Side-chain swaps in an antibody Fv against HPr

The target was HPr, the phosphocarrier protein of the phosphotransferase system, from Gammaproteobacteria.

Target sequence: MLKKTLTIINQLGLHARAATKLVKLASQFESSIQVKRREREVNGKSIMGVMLLAAAKGSQIELIVNGADETSAMSELCHLIQNGFGEEK

Starting Fv, with the heavy chain (HC) and light chain (LC) each numbered sequentially: VH: QVQLVQSGAEVKKPGSSVKVSCKASGGNFSESATHWVRQAPGQGLEWIGRIIPFFGLLNYNQKFKGRATITADKSTSTAYMELSSLRSEDTAVYYCARRNQKYGLALSYWGQGTLVTVSS VL: QIQLTQSPSSLSASVGDRVTITCSASSSVKNIYWYQQKPGKAPKAWIYYTSKLVSGVPSRFSGSGSGTDYTLTISSLQPEDFATYYCQQAYYYPWTFGGGTKVEIK

Computed backbone of the complex, before any changes:
Amino acid sequence: MLKKTLTIINQLGLHARAATKLVKLASQFESSIQVKRREREVNGKSIMGVMLLAAAKGSQIELIVNGADETSAMSELCHLIQNGFGEEK
Amino acid sequence: QVQLVQSGAEVKKPGSSVKVSCKASGGNFSESATHWVRQAPGQGLEWIGRIIPFFGLLNYNQKFKGRATITADKSTSTAYMELSSLRSEDTAVYYCARRNQKYGLALSYWGQGTLVTVSS
Amino acid sequence: QIQLTQSPSSLSASVGDRVTITCSASSSVKNIYWYQQKPGKAPKAWIYYTSKLVSGVPSRFSGSGSGTDYTLTISSLQPEDFATYYCQQAYYYPWTFGGGTKVEIK
């Protein structure tokens, strides 16, 4: 199990397009992926779950990744988020 | 079943460019990473980079940054790798490859390879 | 970038022999992937997550290791196992391969 805290840096935050990118990337991995903001923890492979976080620019989220490919999963998800989902900051 | 069919062999002069195509059938082209790997004659495998077309996400081996350009055309399910400023040491078989999700990140689907010969 | 060093670079063994190939990483990579390649053909995924066999790979193949040191073992070498074997890491970018081990049957 790996955990890492990340800050949302793109201007629009974890809105529909960014959430779709997160979910589709997370779904490529065998590992379970949970995304936590404040007291709410959601399945990172669920678009409705991720949208419920309502993570705006500057919000902190925690990735919780557990499984046989957890390190590759964490690395690629961190890269996506730290690159602002390829969106303007 | 995923199949990857690459463009034919090419002979190029030093200083020119080559663009290799990789047409996919089966699977989800848009949401799958297409990787490019080369192998010089009698040598090992070298990862060039990959694209995930849906995300527009690219990752290049720094060795090739500035010379390699990886693109994708979703309407034709075709990925491209262009290598510029060719040198004799770029002579290699160039492969495209995709993973099968059930085997993690292992590259399970490979194109037939494209021989690029750079002769001076 | 992570350097993978395979040893030996080549070997010659008899049918029925136990063959062991090593892959040493310059830093911890958690998992290694193995590929079999025959001349004139694309590589085939062979072992994933260090020790799991890709479907159709004979049970005489096994993988093990952790951290920086990994092995591929063939318990009883067969004529069809004549190939070059590559290890690969996908933990860090850029993805890297070992230099290969060519297995020749004596």
């Amino acid at each position: 199990m790996l955990k890492k805290t990340l800050t949302i840096i793109n201007q629009l935050g974890l809105h529909a397009r960014a959430a779709t990118k997160l979910v589709k990337l997370a779904s490529q991995f065998e590992s379970s992926i949970q995304v936590k903001r404040r007291e709410r923890e959601v399945n990172g492979k669920s678009i409705m779950g991720v949208m419920l976080l309502a993570a705006a620019k500057g919000s902190q989220i925690e990735l919780i990744v557990n499984g046989a490919d957890e390190t590759s999963a964490m690395s690629e998800l961190c890269h996506l988020i730290q690159n602002g989902f390829g969106e303007e900051k | 079943q995923v199949q990857l069919v690459q463009s034919g062999a090419e002979v190029k002069k030093p200083g020119s460019s080559v663009k290799v195509s990789c047409k996919a059938s089966g699977g989800n082209f848009s949401e799958s990473a297409t990787h490019w790997v080369r192998q010089a004659p009698g040598q090992g495998l070298e990862w060039i980079g990959r694209i995930i077309p849906f995300f527009g996400l690219l990752n290049y081996n720094q060795k090739f940054k500035g010379r390699a350009t990886i693109t994708a055309d979703k309407s034709t399910s075709t990925a491209y790798m262009e290598l510029s400023s060719l040198r004799s040491e770029d002579t290699a078989v160039y492969y495209c490859a995709r993973r099968n999700q059930k085997y993690g990140l292992a590259l399970s689907y490979w194109g037939q390879g494209t021989l690029v010969t750079v002769s001076s | 970038q992570i350097q993978l060093t395979q040893s030996p670079s080549s070997l010659s063994a008899s049918v029925g022999d136990r063959v062991t190939i090593t892959c040493s990483a310059s830093s911890s990579v958690k998992n290694i992937y193995w590929y079999q390649q025959k001349p004139g053909k694309a590589p085939k995924a062979w072992i994933y997550y260090t020790s799991k066999l890709v479907s159709g790979v004979p049970s005489r193949f096994s993988g093990s290791g952790s951290g920086t040191d990994y092995t591929l073992t063939i318990s009883s070498l067969q004529p069809e196992d004549f190939a070059t074997y590559y290890c690969q890491q996908a933990y860090y970018y850029p993805w890297t391969f070992g230099g290969g081990t060519k297995v020749e049957i004596k």

All structures here were modeled, so every effect on binding is a prediction rather than a measurement.

The first design combined HC Phe54 to Leu in CDR-H2 with LC Tyr91 to Asp in CDR-L3. The phenylalanine had rested against target Lys24, and the tyrosine against target Thr71. Together the swaps were predicted to stabilize the complex greatly, and this became the working design. HC Leu54 only grazed target Lys24, while LC Asp91 kept the contact with target Thr71. Elsewhere, HC Gln101 settled against target Gln28 and HC Phe55 left target Lys24. These contacts did not readily explain so large a gain, and this comparison could not assign it to either swap.

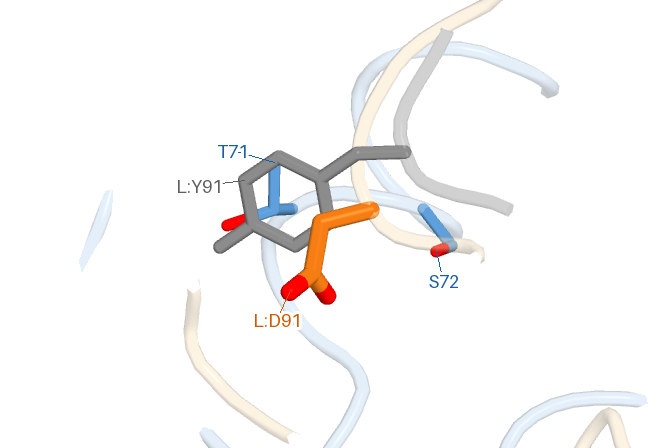
LC Tyr91 to Asp beside target Thr71 and Ser72, with the old side chain in gray, the new one in orange and target residues in blue. Dashes in these pictures mark polar contacts in a single prediction; the description keeps to bonds found in a majority of the models.

In CDR-H3, HC Arg99 to Lys replaced a residue that hydrogen-bonded to the backbone of target Gln28. Predicted stability was essentially unchanged, and the working design kept arginine. Lysine made the same bond, probably because it too is a long, positively charged donor. HC Leu105 gained contact with target Phe29, while HC Glu31 lost its backbone hydrogen bond to target Gln28.

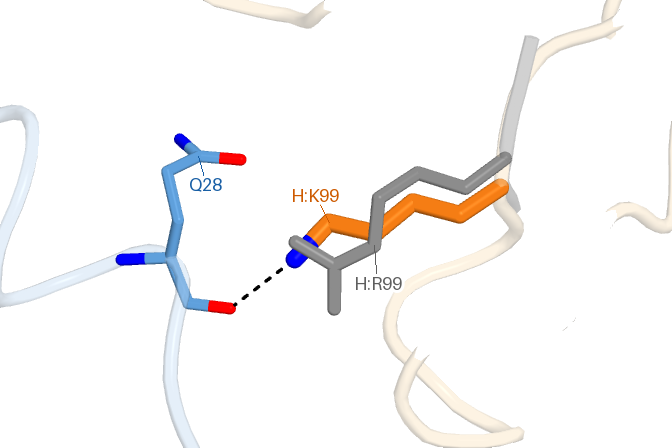
HC Arg99 to Lys, shown with target Gln28.

Next came HC Ile52 to Phe in CDR-H2, where the isoleucine had scarcely reached target Leu25 and Glu76. This swap was predicted to stabilize the complex and was carried forward. The new ring packed against target Leu25 and Gln28, and HC Phe55 regained its contact with target Lys24. The larger, flat side chain seemed to fill space along the target helix that isoleucine had left open.

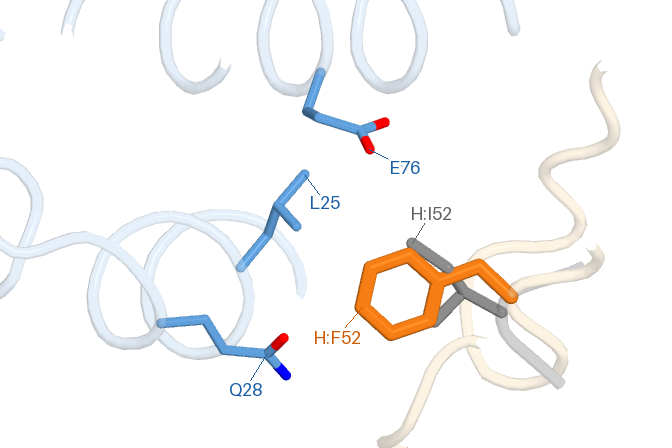
HC Ile52 to Phe, shown with target Leu25, Gln28 and Glu76.

Another design paired HC Phe52 to Ile with HC Gln101 to Lys in CDR-H3. The ring had covered target Leu25 and Gln28, and the glutamine had lain against target Gln28 while hydrogen-bonding to the backbone of target Ser27. The pair was predicted to destabilize the complex and was dropped. HC Ile52 hardly touched target Leu25, and HC Lys101 kept the packing but not the hydrogen bond. HC Phe55 and Leu57 also came away from target Leu80 and His79, respectively, and LC Tyr49 lost its bond to target Asp69. Removing the ring might alone have explained the result, so the lysine's effect remained uncertain.

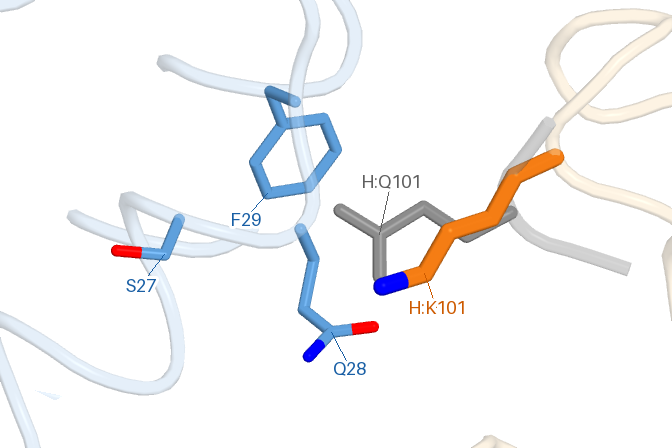
HC Gln101 to Lys, shown with target Ser27, Gln28 and Phe29.

LC Tyr49 to Ser changed a CDR-L2 residue facing the target's loops, where it hydrogen-bonded to Glu30 and Asp69 and packed against Ala68 and Asp69. The prediction was a destabilized complex, so tyrosine stayed. Serine made no lasting contact with the target, and LC Lys30 lost its packing on target Ala68. Although serine also carries a hydroxyl, it was probably too short to deliver it to the acidic residues, and it offered no ring for packing.

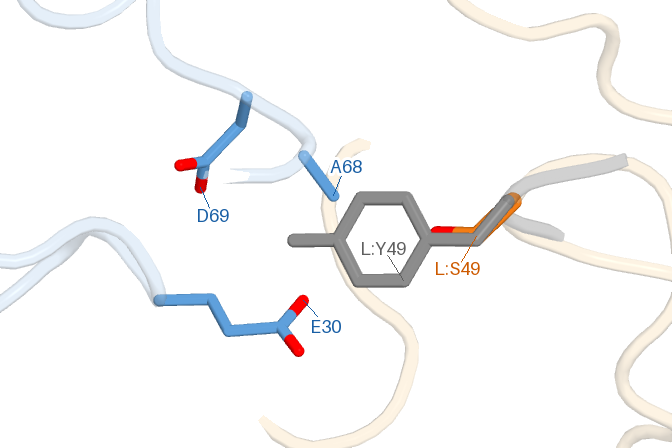
LC Tyr49 to Ser, shown with target Glu30, Ala68 and Asp69.

HC Phe55 to Trp was then tried together with HC Arg99 to Thr. The CDR-H2 phenylalanine had nestled among target Lys21, Lys24, Leu25 and Leu80, and the arginine had bonded to the backbone of target Gln28. Strong destabilization was predicted, and neither swap was kept. Tryptophan held the other contacts but lost target Leu80, threonine had no steady partner, and HC Phe52 slipped off target Gln28. Threonine likely lacked the reach shared by arginine and lysine, and the bulkier ring may have fitted poorly, but the two effects could not be separated.

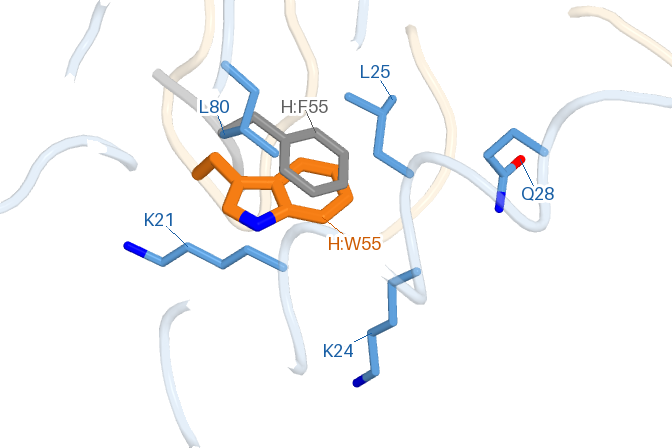
HC Phe55 to Trp, shown with target Lys21, Lys24, Leu25, Gln28 and Leu80.

HC Pro53 to Val altered a CDR-H2 residue with no persistent target contact. It was predicted to leave the complex about as stable as before, and proline was retained. Valine did not engage the target either, and the loop apparently did not depend on proline's rigidity to position the neighboring side chains.

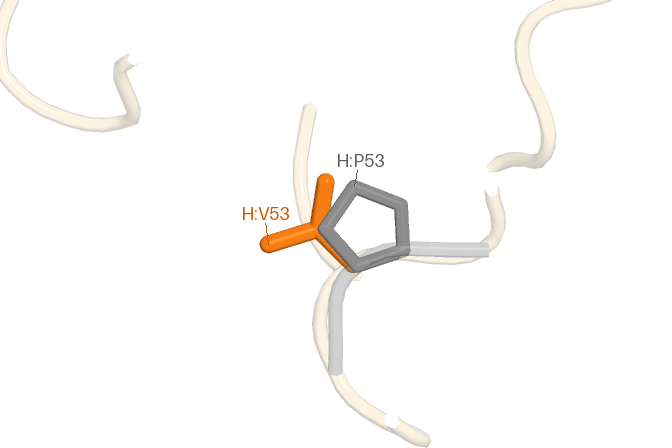
HC Pro53 to Val, with no target residue near enough to be drawn.

In CDR-H3, HC Ala106 to Ser added a hydroxyl to a residue that made no steady contact with the target. Neither stabilization nor destabilization was predicted, so alanine remained. Serine also stayed clear of the target, which suggested that its hydroxyl had no partner within reach across the interface.

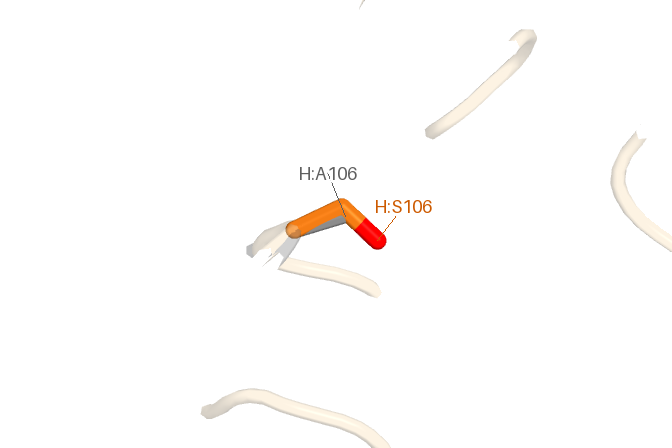
HC Ala106 to Ser, with no target residue close enough to appear.

The following design joined HC Leu58 to His in CDR-H2 with LC Asp91 to Thr. The leucine had just brushed target His79, and the aspartate had packed against target Thr71. These swaps were predicted to destabilize the complex and were set aside. Each new residue touched the target much as its predecessor had, but HC Phe52 lost its packing on target Gln28, as did LC Lys30 on target Ala68. Losing the negative charge at LC position 91 may have mattered, although the histidine could also have been responsible.

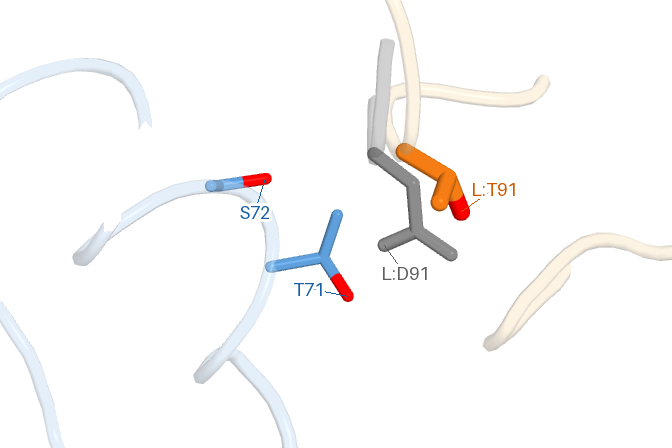
LC Asp91 to Thr, shown with target Thr71 and Ser72.

HC Leu54 to Phe put the starting residue back where leucine had only skimmed target Lys21 and Lys24. Modeling predicted that it would stabilize the complex, and it entered the working design. The ring packed against both lysines, whose long hydrocarbon stems can suit an aromatic face. In hindsight, this suggested that LC Asp91 had supplied the gain in the first design, despite the leucine that came with it.

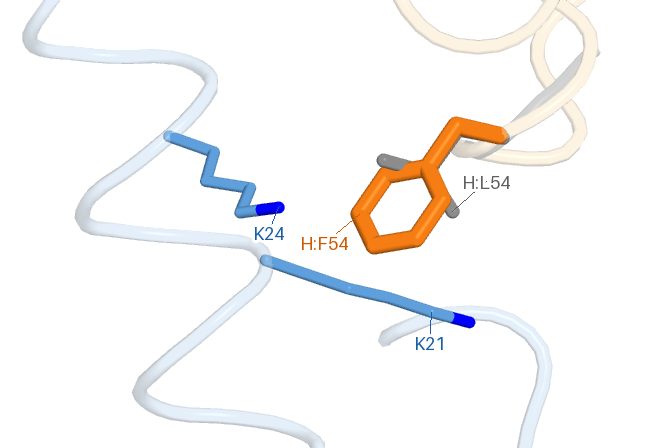
HC Leu54 to Phe, shown with target Lys21 and Lys24.

HC Leu57 to Ile in CDR-H2 came with LC Asp91 to His. The leucine had leaned on target His79 and Leu80, and the aspartate on target Thr71. The combination was predicted to destabilize the complex severely and was discarded. HC Ile57 held target His79 but not Leu80, while LC His91 still met target Thr71. HC Phe52 lost target Leu25, although HC Leu105 reached target Phe29 and the backbone of LC Ala90 bonded to target Ser72. Isoleucine's branching near the backbone, the missing negative charge, or both could have been at fault.

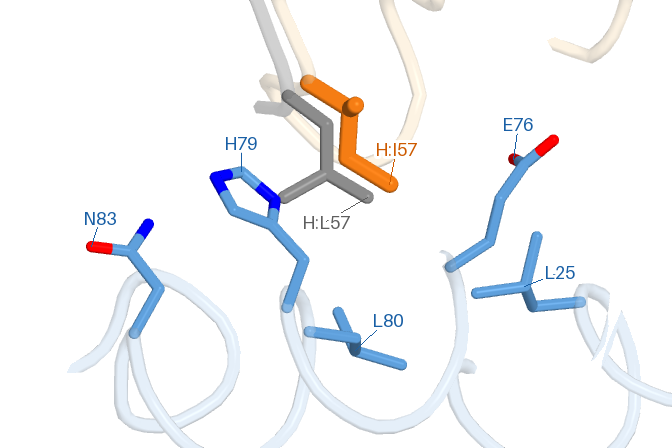
HC Leu57 to Ile, shown with target Leu25, Glu76, His79, Leu80 and Asn83.

HC Phe52 to Pro and HC Arg99 to Lys were made together, replacing the ring on target Leu25 and Gln28 and the donor to the backbone of target Gln28. A large destabilization was predicted, and the working design stood. Proline made no steady contact, and this time lysine barely reached target Gln28. HC Glu31 and Phe55 stopped packing on target Lys24, and HC Phe54 on target Lys21, though the backbone of LC Ala90 gained a bond to target Ser72. Since lysine alone had been tolerated, proline was the likelier cause, perhaps by both removing the ring and distorting CDR-H2.

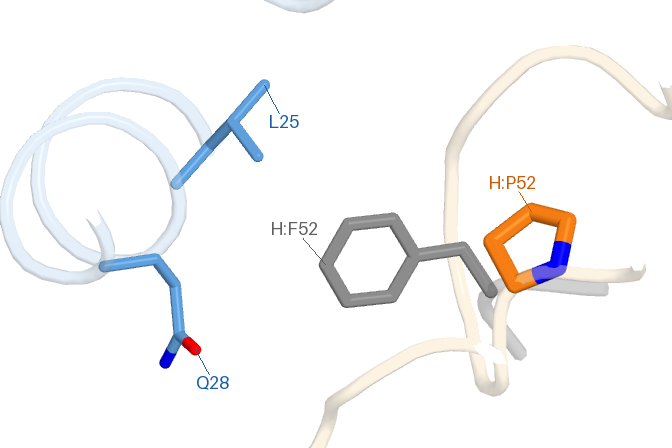
HC Phe52 to Pro, shown with target Leu25 and Gln28.

Charged residues were introduced by HC Phe54 to Asp and LC Tyr49 to Lys. The phenylalanine had lain on target Lys21 and Lys24, and the tyrosine had engaged target Glu30, Ala68 and Asp69. The swaps were predicted to destabilize the complex greatly and were not adopted. HC Asp54 found no stable partner despite the nearby target lysines, whereas LC Lys49 packed on target Glu30 and formed a salt bridge with it, giving up target Ala68 and Asp69. HC Phe52 traded target Gln28 for Glu76, HC Glu31 lost its bond to target Gln28, and HC Leu105 met target Asp69. Complementary charge seemed a poor substitute for aromatic packing, though the share of each swap was unknown.

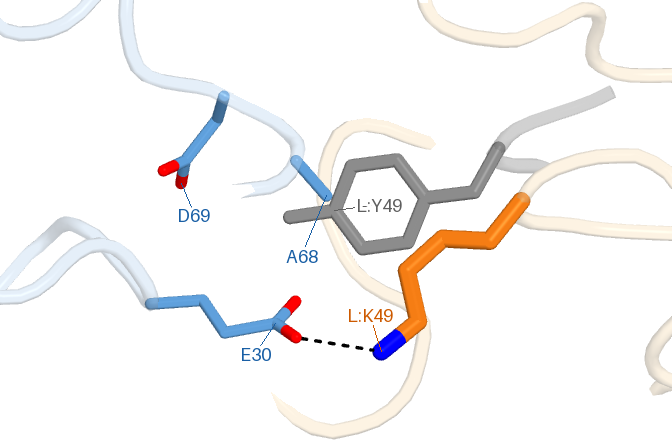
LC Tyr49 to Lys, shown with target Glu30, Ala68 and Asp69.

Within CDR-H2, HC Phe52 to Ile was combined with HC Phe54 to Gly. The former ring had contacted target Leu25 and Gln28, and the latter target Lys21 and Lys24. The complex was predicted to be destabilized, so both phenylalanines stayed. Isoleucine made only glancing contact with target Glu76, and glycine with target Lys21. Lost packing along the helix was the probable reason, in line with the single swaps at these positions.

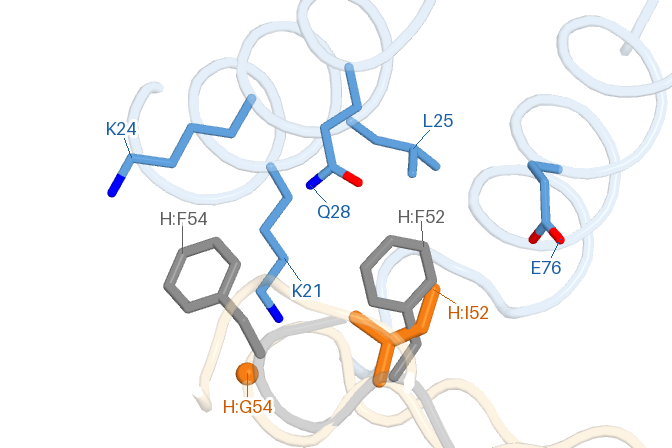
HC Phe52 to Ile and HC Phe54 to Gly, shown with target Lys21, Lys24, Leu25, Gln28 and Glu76.

HC Leu105 to Arg lengthened a CDR-H3 residue that had lightly touched target Phe29, Asp69 and Ser72. It was predicted to destabilize the complex, and leucine was kept. Arginine packed against target Phe29, Ser72 and Glu76 and formed a salt bridge with that glutamate. However, HC Phe52 lost target Leu25, HC Leu57 lost target Leu80, and LC Tyr49 lost its hydrogen bond to target Glu30. Making room for arginine may have shifted the interface at a cost greater than its own contacts repaid.

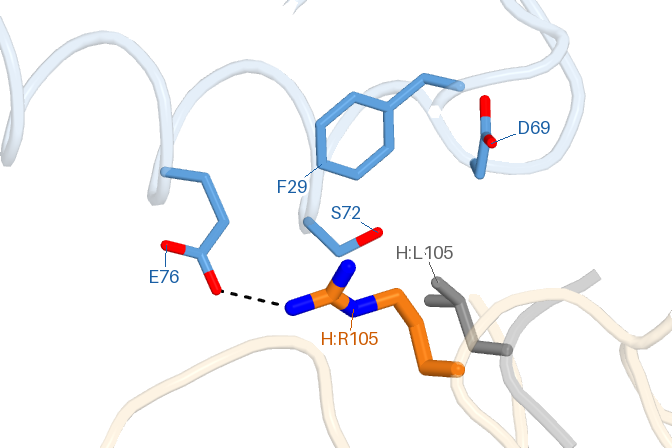
HC Leu105 to Arg, shown with target Phe29, Asp69, Ser72 and Glu76.

HC Phe54 to Gln placed a neutral, polar side chain where the ring had packed on target Lys21 and Lys24. Destabilization of the complex was predicted, and the swap was left out. Glutamine only grazed the lysines, and HC Glu31 stopped packing on target Lys24. New hydrogen bonds, from HC Arg99 to target Gln28 and from the LC Ala90 backbone to target Ser72, apparently did not make up for the ring's broad surface.

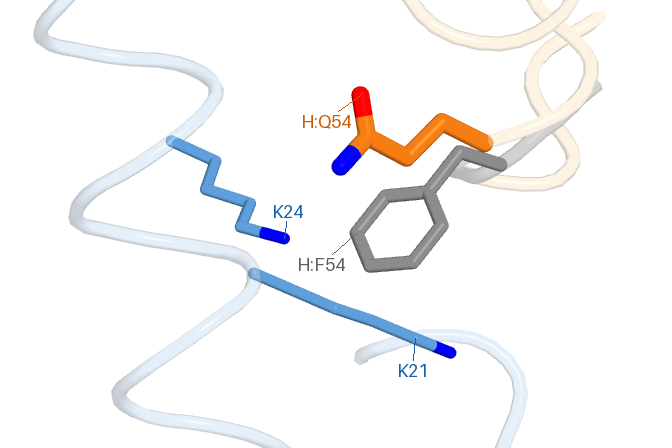
HC Phe54 to Gln, shown with target Lys21 and Lys24.

The best design overall differed from the start by HC Ile52 to Phe and LC Tyr91 to Asp, with HC Phe54 restored. Its complex was predicted to be far more stable than the starting one, and its interface was modeled with confidence.

Final Fv: VH: QVQLVQSGAEVKKPGSSVKVSCKASGGNFSESATHWVRQAPGQGLEWIGRIFPFFGLLNYNQKFKGRATITADKSTSTAYMELSSLRSEDTAVYYCARRNQKYGLALSYWGQGTLVTVSS VL: QIQLTQSPSSLSASVGDRVTITCSASSSVKNIYWYQQKPGKAPKAWIYYTSKLVSGVPSRFSGSGSGTDYTLTISSLQPEDFATYYCQQADYYPWTFGGGTKVEIK

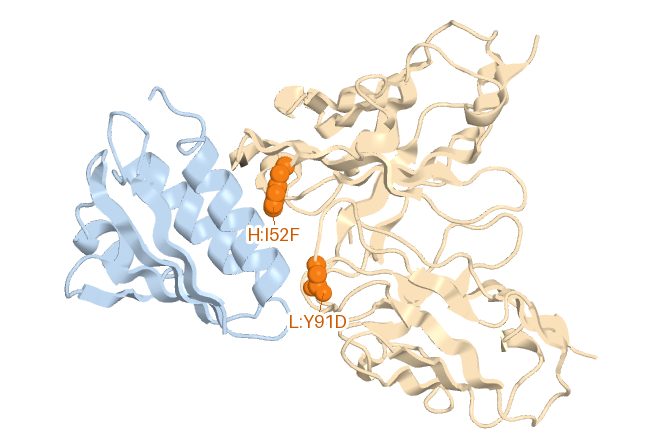
The whole final complex, with the target in pale blue, the binder in pale orange and the changed side chains, HC Phe52 and LC Asp91, as orange spheres.

Against this target, the predictions favored a hydrophobic CDR-H2, with phenylalanines at HC positions 52, 54 and 55 and leucine at 57, covering target Lys21, Lys24, Leu25, Gln28, His79 and Leu80. They also favored LC Tyr49 against the target's acidic loops and a long donor, arginine or lysine, at HC position 99. Aspartate was preferred at LC position 91, for reasons the contacts left unclear. The evidence there, as for HC Phe55, Leu57 and Gln101, came only from paired swaps. Salt bridges from HC Glu31, HC Arg50 and LC Lys30 to target Lys24, Glu76 and Glu70, respectively, were present in the model but untested, while HC positions 53 and 106 tolerated modest changes. The predictions weighed against replacing the contacting rings with small, polar or charged residues, even opposite a complementary charge, and against arginine at HC position 105, whose new contacts came at the expense of existing packing.